User: The target is a histidine kinase from Phyllobacterium.

Target sequence: MSNQSAKLLDAGNMLREVTHLVEVLSMATSDIDNERQQNALQSICNIVDDRIVSINALLDAARNAPAG

Starting minibinder sequence: SNKERLAKALGIILAIAAAIALTAIEAGNPPSEDDIEKAINKLKDLAKSDANDDEKRKSLKEIFDILGAPEDEELINAEIEAVKFVKEQLKKL

Computed backbone of the complex, before any changes:
């Protein structure tokens, strides 16, 4: 209903904000001399990207909830 | 510049919080805005502290609990190193 639709819209907006934060994180990696720290930030970016893909798929399923 | 360092430090703090919050959302436990604010403040405090790796791990696990996220050791290990980088940026201010 409208409450569920508002929750789905809010989730989409939050994911867009998270995407921007990942872009900031990716930019910050250019200044990292420490290999362990560089790899760690890249791992966080990769994990966040995977979570975003997974959550977007769930949101798409919810928006397009087929009868079958 | 100090503005760039602060922006990087804040951006990384927010990215750490987002990664944990997304883990919670994926698990079906979306955190409230209040819990996210608490998590960000604890991350800022952790990054400013002289906590060792074990203390950082403990603090991060508390943040996972605040956000309702199942613990993820691979993510936590990466976050420990990211917090160290944030501390390095803050020291240069």

Advisor: All structures and outcomes here are computed predictions, not measurements, and real binding may differ.

User: How does Phe85→Leu in the binder affect binding strength?

Advisor: Predicted binding strength is about the same, so the starting design remains the incumbent. The substitution trades an aromatic ring in the binder's fourth helix for a smaller, branched side chain. Neither design is placed reliably on the target, so there are no contacts to compare.

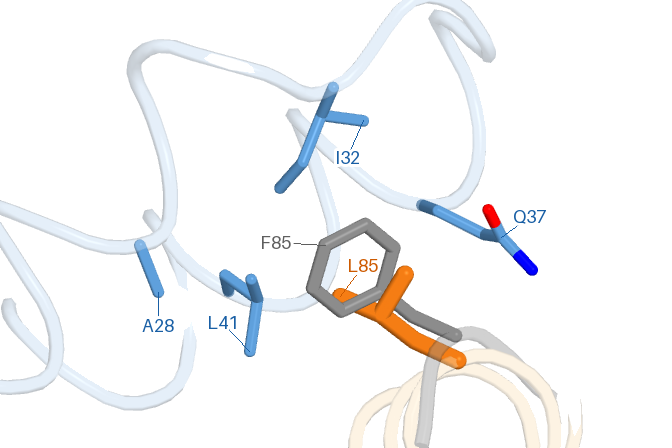
Binder Phe85→Leu is shown near target Ile32, Gln37 and Leu41, with the old side chain gray, the new one orange and target residues blue. Here and below, any dashes link polar atoms that lie close in one sampled model; the description keeps to bonds found in a majority of the models.

User: Give me a call on Ala15→Lys: keep, cut or indifferent?

Advisor: Cut; predicted binding worsens. A long, positively charged side chain replaces a methyl group in the binder's first helix. The binding arrangement is uncertain before and after, so contacts cannot explain the decline.

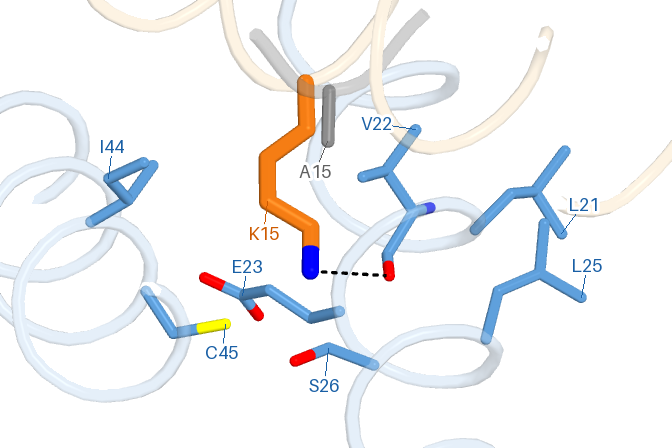
Binder Ala15→Lys is shown with target Leu21, Leu25, Ile44 and Cys45.

User: Would Ala19→Phe with Leu22→Tyr count as affinity maturation?

Advisor: No, the pair is predicted to erode affinity. Both substitutions put aromatic bulk on the binder's first helix, but without a dependable model of the complex or a test of either alone, neither can be blamed.

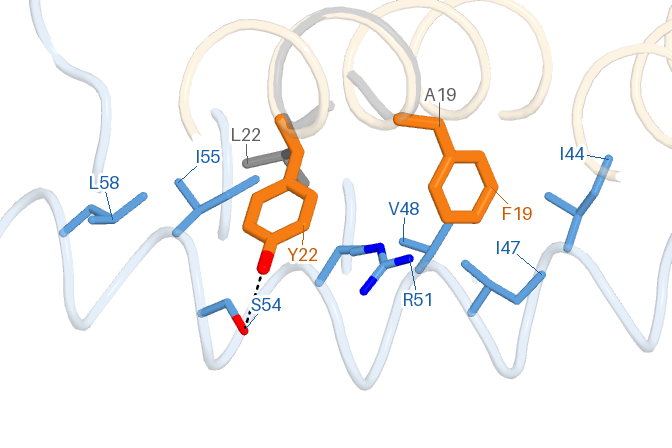
Binder Ala19→Phe and Leu22→Tyr appear near target Ile44, Val48, Arg51 and Ile55, with the old binder laid onto the new pose.

User: Is the Ala82→Tyr variant worth synthesizing for tighter binding?

Advisor: No, it is expected to bind worse than the incumbent. It puts a large ring at a small position in the binder's fourth helix. Its placement on the target remains unresolved, leaving the cause unclear.

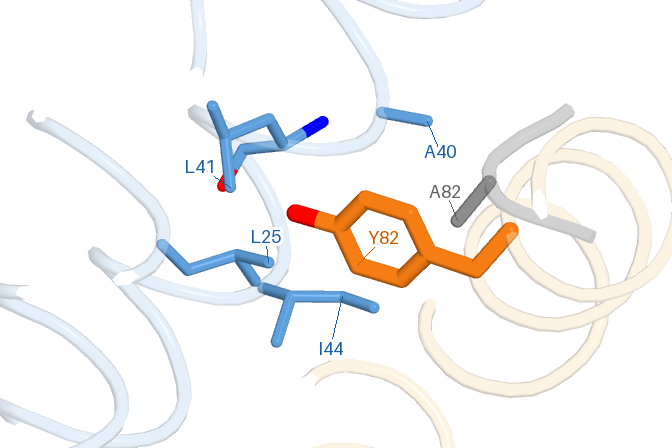
Binder Ala82→Tyr is shown with target Leu25, Ala40, Leu41 and Ile44.

User: Do Lys8→Tyr and Glu81→Trp together improve recognition of the target?

Advisor: No, modelled recognition worsens. Charged residues in the binder's first and fourth helices become aromatic, yet no trustworthy docking emerges. Simply adding rings appears insufficient, and the two effects cannot be separated.

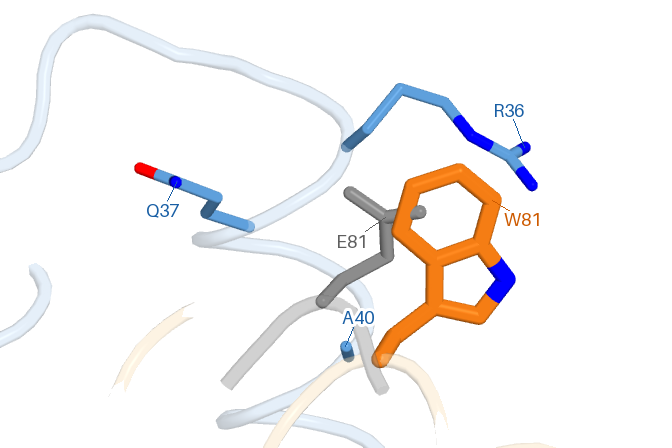
Binder Glu81→Trp is shown with target Arg36, Gln37 and Ala40.

User: Identify the impact of Ala18→Leu plus Thr23→Lys on binding strength.

Advisor: Computed binding strength decreases. The binder's first helix gains hydrophobic bulk and a positive charge, but neither design has a well-defined interface from which to read a reason.

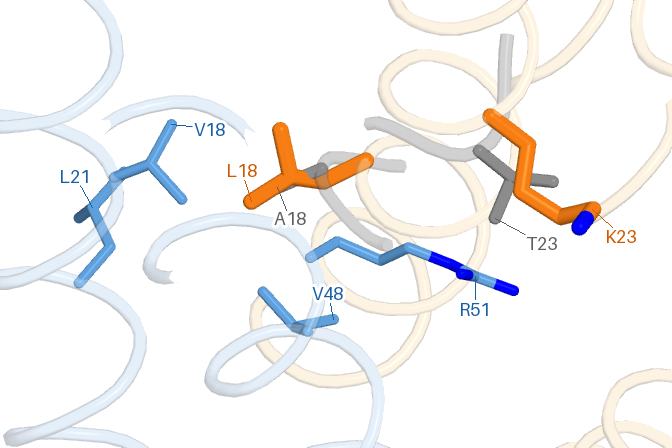
Binder Ala18→Leu and Thr23→Lys are shown with target Val18, Leu21, Val48 and Arg51.

User: Keep, cut or indifferent on Asp72→Thr with Glu79→Ala?

Advisor: Indifferent; predicted binding is flat, and the starting design stays the incumbent. Removing negative charges from a binder loop and the fourth helix leaves the binding arrangement unsettled.

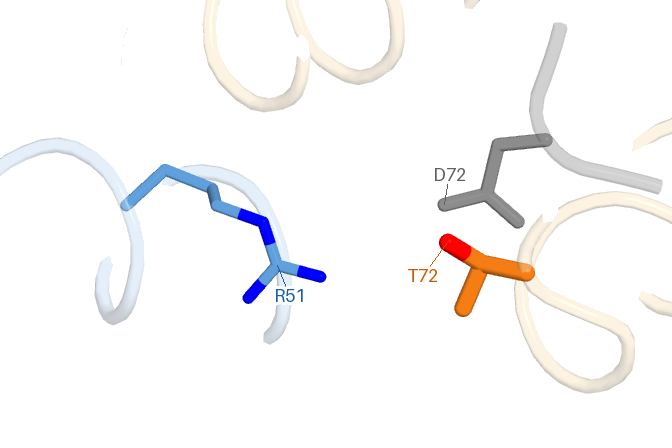
Binder Asp72→Thr is shown with target Arg51.

User: Would Lys8→Leu with Ala78→Tyr be an affinity-maturing change?

Advisor: Yes, predicted affinity rises greatly, and both substitutions carry forward in a new incumbent. Where the starting design has no reliable placement, this variant has a defined interface. Binder Tyr78, in the fourth helix, lies against target Ala40, Ser43, Ile44 and Ile47, while binder Leu8, in the first, just grazes target Leu25 and Ala28.

A broad ring plausibly suits that mostly nonpolar patch on successive turns of the target helix, and leucine removes a charge beside hydrophobic residues. Since the substitutions arrive together, the gain belongs to the pair.

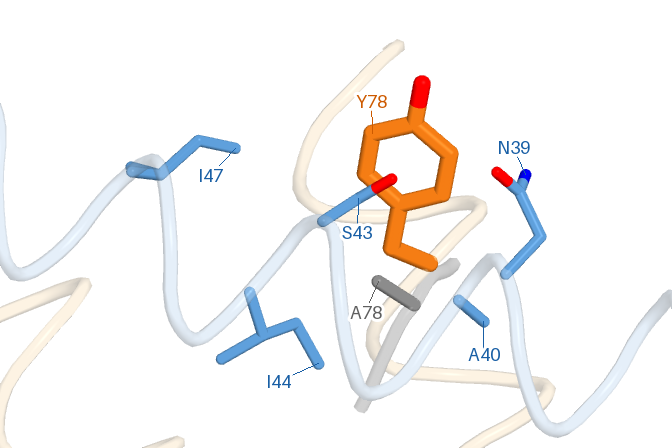
Binder Ala78→Tyr is shown with target Ala40, Ser43, Ile44 and Ile47.

User: If I want tighter binding, is Leu75→Phe worth making?

Advisor: No, it is predicted to bind worse than the new incumbent. Either side chain at this fourth-helix position rests against target Ile47, but the variant loses the packing between binder Leu22 and target Val48. The larger ring may shift how the binder sits without gaining a new partner.

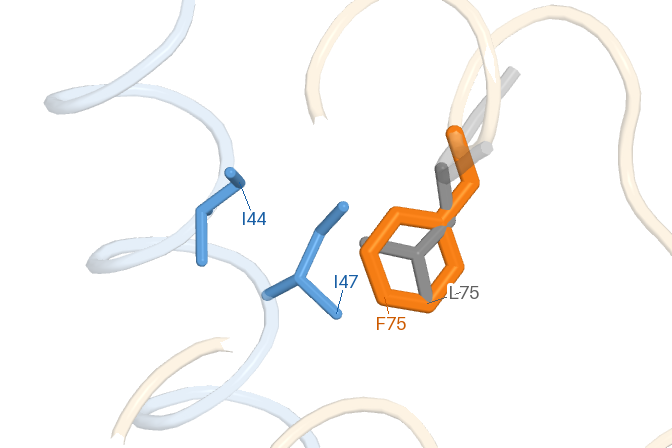
Binder Leu75→Phe is shown with target Ile44 and Ile47.

User: Does Leu8→Phe confer improved recognition?

Advisor: No; modelled recognition is essentially unaffected, so binder Leu8 stays. Leucine only brushes target Leu25 and Ala28, whereas phenylalanine presses against both and reaches target Thr29. The position seems to have room for either hydrophobic side chain, but fuller contact brings no evident benefit.

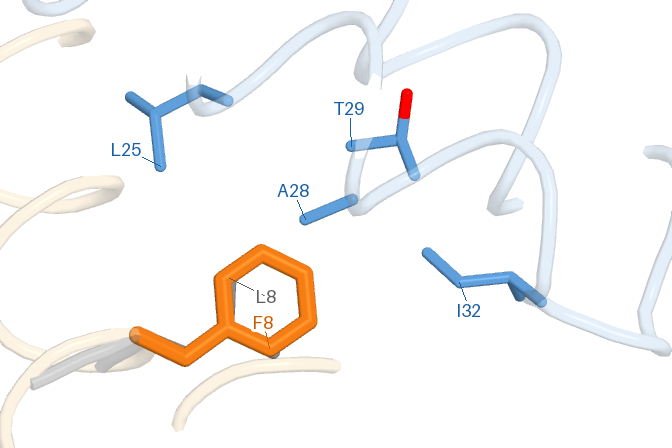
Binder Leu8→Phe is shown with target Leu25, Ala28 and Thr29.

User: What does Ile12→Arg do to binding strength?

Advisor: Predicted binding strength falls sharply. Binder Ile12, in the first helix, nestles against target Leu41; with arginine, the binder no longer docks reliably. A long, charged side chain probably fits poorly where two hydrophobic surfaces meet.

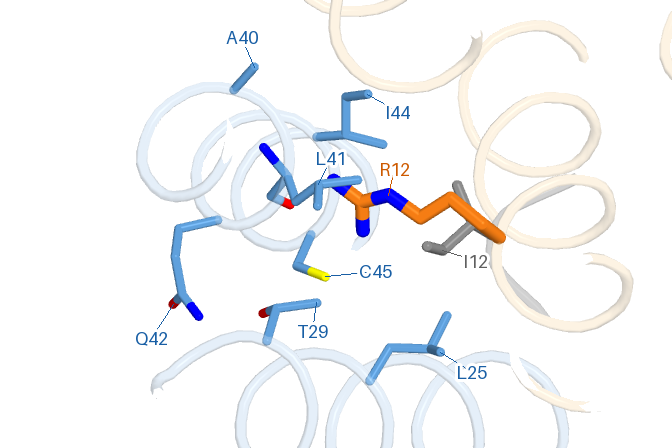
Binder Ile12→Arg appears near target Leu25, Leu41 and Ile44, with the variant laid onto the incumbent's pose.

User: What is your call on Ile12→Asp?

Advisor: Cut; predicted binding is far worse. The incumbent's contact with target Leu41 again gives way to an uncertain placement. Aspartate is short and negative where arginine is long and positive, which suggests that the shared problem is replacing a hydrophobic side chain with a charge of either sign.

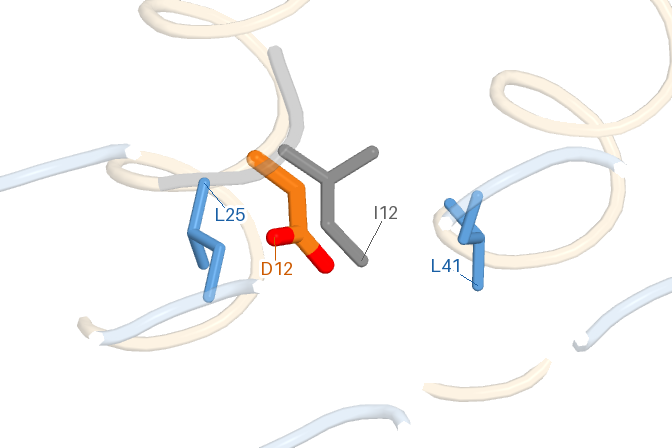
Binder Ile12→Asp appears near target Leu25 and Leu41, with the variant laid onto the incumbent's pose.

User: Does Phe85→Met mature affinity?

Advisor: No, it severely erodes computed affinity. Both side chains lie against target Ile32, Gln37 and Leu41, but the variant loses the packing of binder Glu81 against target Arg36. A rigid, flat ring may brace this part of the interface better than flexible methionine, even though their partners are the same.

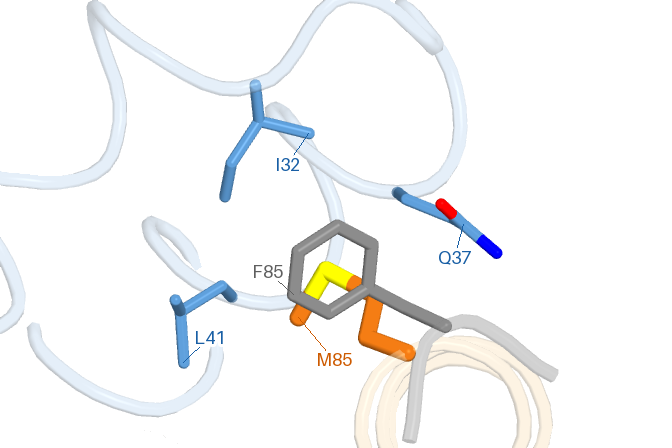
Binder Phe85→Met is shown with target Ile32, Gln37 and Leu41.

User: Is Ala15→Lys worth synthesizing on the present incumbent?

Advisor: No, it is expected to bind far worse. Binder Ala15 makes glancing contact with target Leu21, Leu25, Ile44 and Val48, and with lysine the complex loses its defined arrangement. Those neighbours are all hydrophobic, so the likely cost is burying a charge with nothing to compensate it.

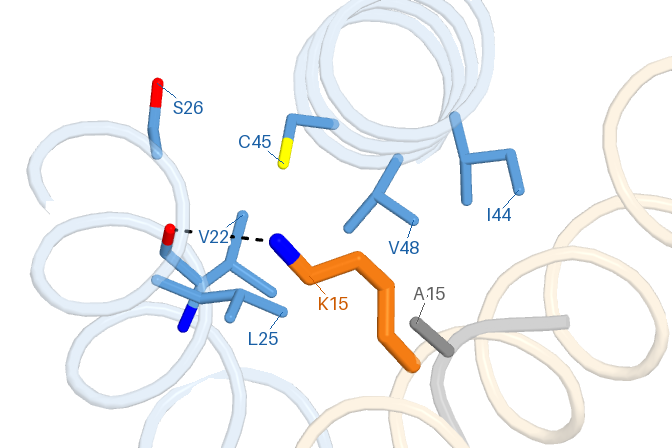
Binder Ala15→Lys is shown with target Leu25, Ile44, Cys45 and Val48.

User: Does Glu81→Trp alone improve recognition?

Advisor: No, predicted recognition worsens. Binder Glu81 sits against target Arg36 and Ala40 and forms a salt bridge with that arginine. Tryptophan keeps both neighbours and adds target Gln37, but cannot pair charges. The salt bridge appears to be worth more than the added surface.

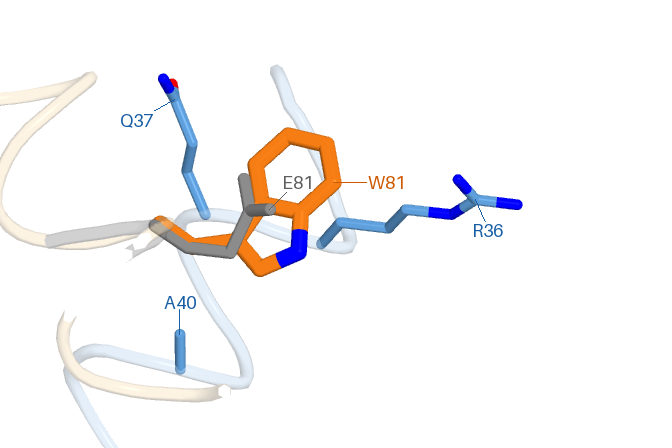
Binder Glu81→Trp is shown beside target Arg36, Gln37 and Ala40.

User: How does binding strength respond to Ile12→Glu with Leu14→Phe?

Advisor: It drops steeply in the predictions. In the incumbent, binder Ile12 meets target Leu41 and binder Leu14 skims target Leu21; the variant has no dependable placement. A charge at binder position 12 is a plausible cause, given the arginine and aspartate variants, but the phenylalanine's share is unknown.

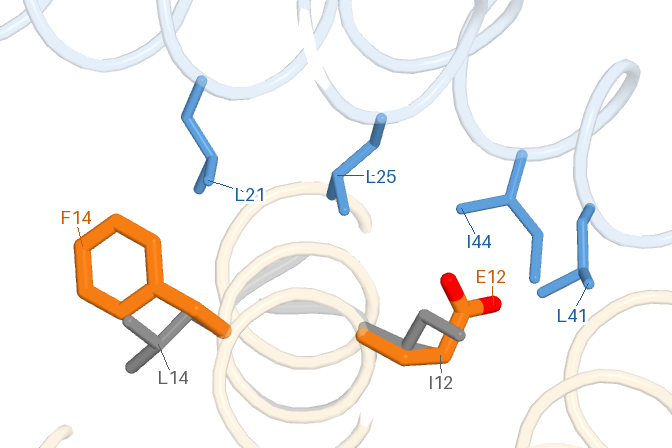
Binder Ile12→Glu and Leu14→Phe appear near target Leu21, Leu25 and Leu41, with the variant laid onto the incumbent's pose.

User: Lys84→Gln: keep, cut or indifferent?

Advisor: Keep; predicted binding improves, and this variant becomes the incumbent. Either residue at this fourth-helix position makes only slight contact with target Gln37, but nearby binder Ala82 now settles against target Leu41. Removing the charge may let the helix seat more closely, though the substituted residue's own contacts do not explain the gain.

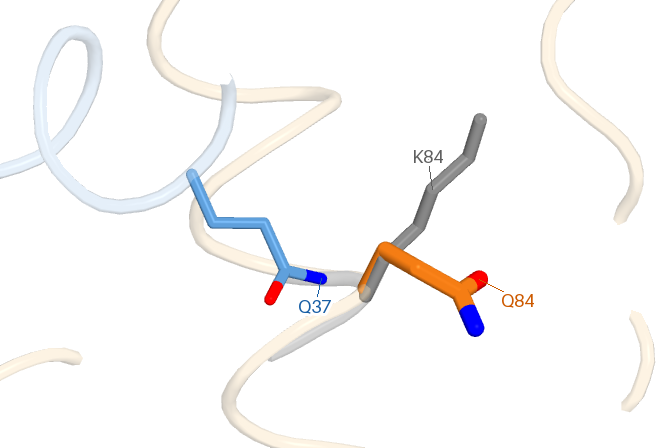
Binder Lys84→Gln is shown with target Gln37.

User: Would Tyr78→Lys be considered affinity-maturing?

Advisor: No, it erodes modelled affinity, so binder Tyr78 stays. Lysine reaches the same target residues, Ala40, Ser43, Ile44 and Ile47. Its slender, flexible chain probably covers them less effectively than a ring, and it brings a charge to a largely nonpolar patch.

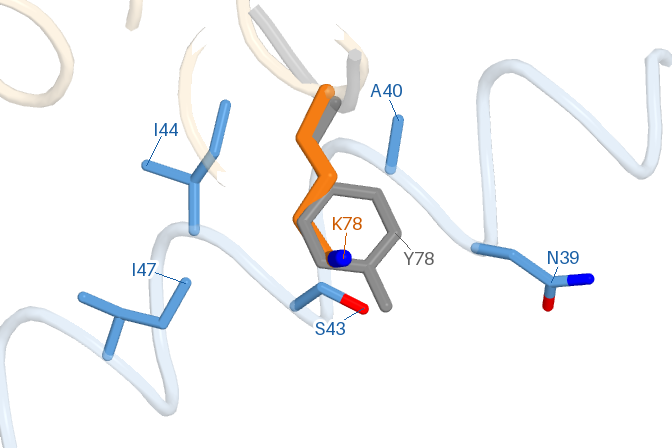
Binder Tyr78→Lys is shown with target Ala40, Ser43, Ile44 and Ile47.

User: Is Ala15→Leu worth making for tighter binding?

Advisor: Yes, likely so: it is predicted to bind better and becomes the incumbent. Alanine only just reaches target Leu21, Leu25, Ile44 and Val48, while leucine fits firmly against target Leu25, Ile44 and Cys45. It seems to fill hydrophobic space that alanine leaves open. The contrast with lysine suggests that added bulk here needs to be nonpolar.

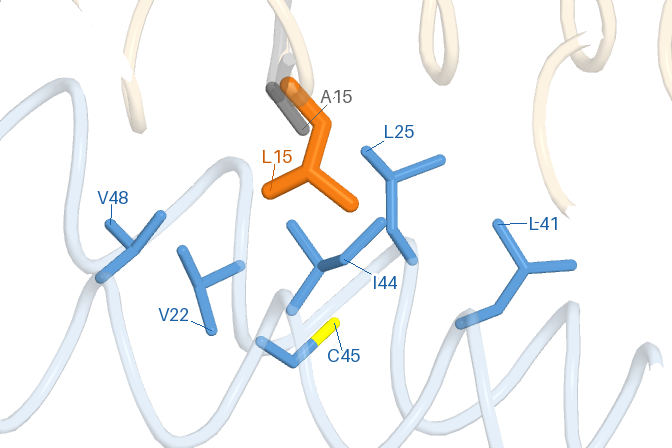
Binder Ala15→Leu is shown with target Leu25, Ile44 and Cys45.

User: Which design is best overall, and what does this target want from a binder?

Advisor: The best carries Lys8→Leu, Ala15→Leu, Ala78→Tyr and Lys84→Gln. It is predicted to bind far better than the starting design, with a confidently modelled interface.

Final sequence: SNKERLALALGIILLIAAAIALTAIEAGNPPSEDDIEKAINKLKDLAKSDANDDEKRKSLKEIFDILGAPEDEELINYEIEAVQFVKEQLKKL

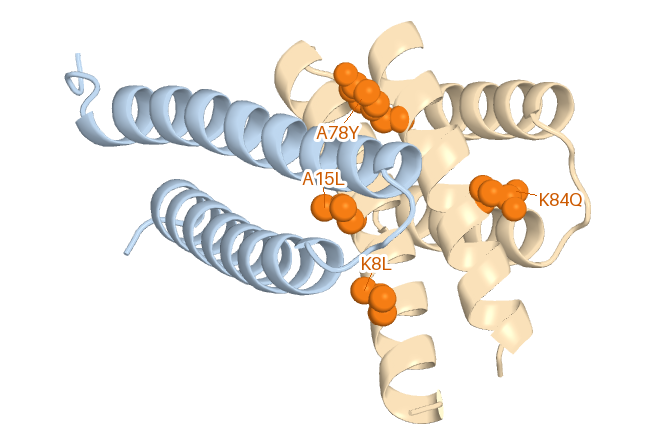
The whole final complex is shown with the target pale blue, the binder pale orange and side chains that differ from the start as orange spheres.

The predictions favor a hydrophobic face built from the binder's first and fourth helices. On the first, the side chains are aliphatic: binder Ile12 meets target Leu41, and binder Leu15 meets target Leu25, Ile44 and Cys45. Further along, binder Leu22 lies against target Arg51, Ile52 and Ile55, with binder Ile25 also on target Ile55. Binder position 8 accepts leucine or phenylalanine about equally.

On the fourth helix, they favor aromatic rings at binder Tyr78, over target Ala40, Ser43, Ile44 and Ile47, and at binder Phe85, over target Ile32, Gln37 and Leu41. Binder Leu75 covers target Ile47, the small binder Ala82 meets target Leu41, and glutamine is preferred to lysine at binder position 84.

Polar contacts flank this face. Binder Glu81 forms a salt bridge with target Arg36, as binder Glu26 and Asp72 do with target Arg51. Binder Thr23, Glu26 and Glu88 hydrogen-bond to target Arg51, Ser54 and Gln37, respectively. Of these binder residues only Glu81 is varied alone, so the others' importance is less certain.

The predictions argue against charges at binder positions 12 and 15, lysine at 78, methionine at 85, phenylalanine at 75, and trading the salt bridge at 81 for tryptophan's bulk. They favor nonpolar side chains sized to the target's hydrophobic surface, with acidic partners kept for its arginines.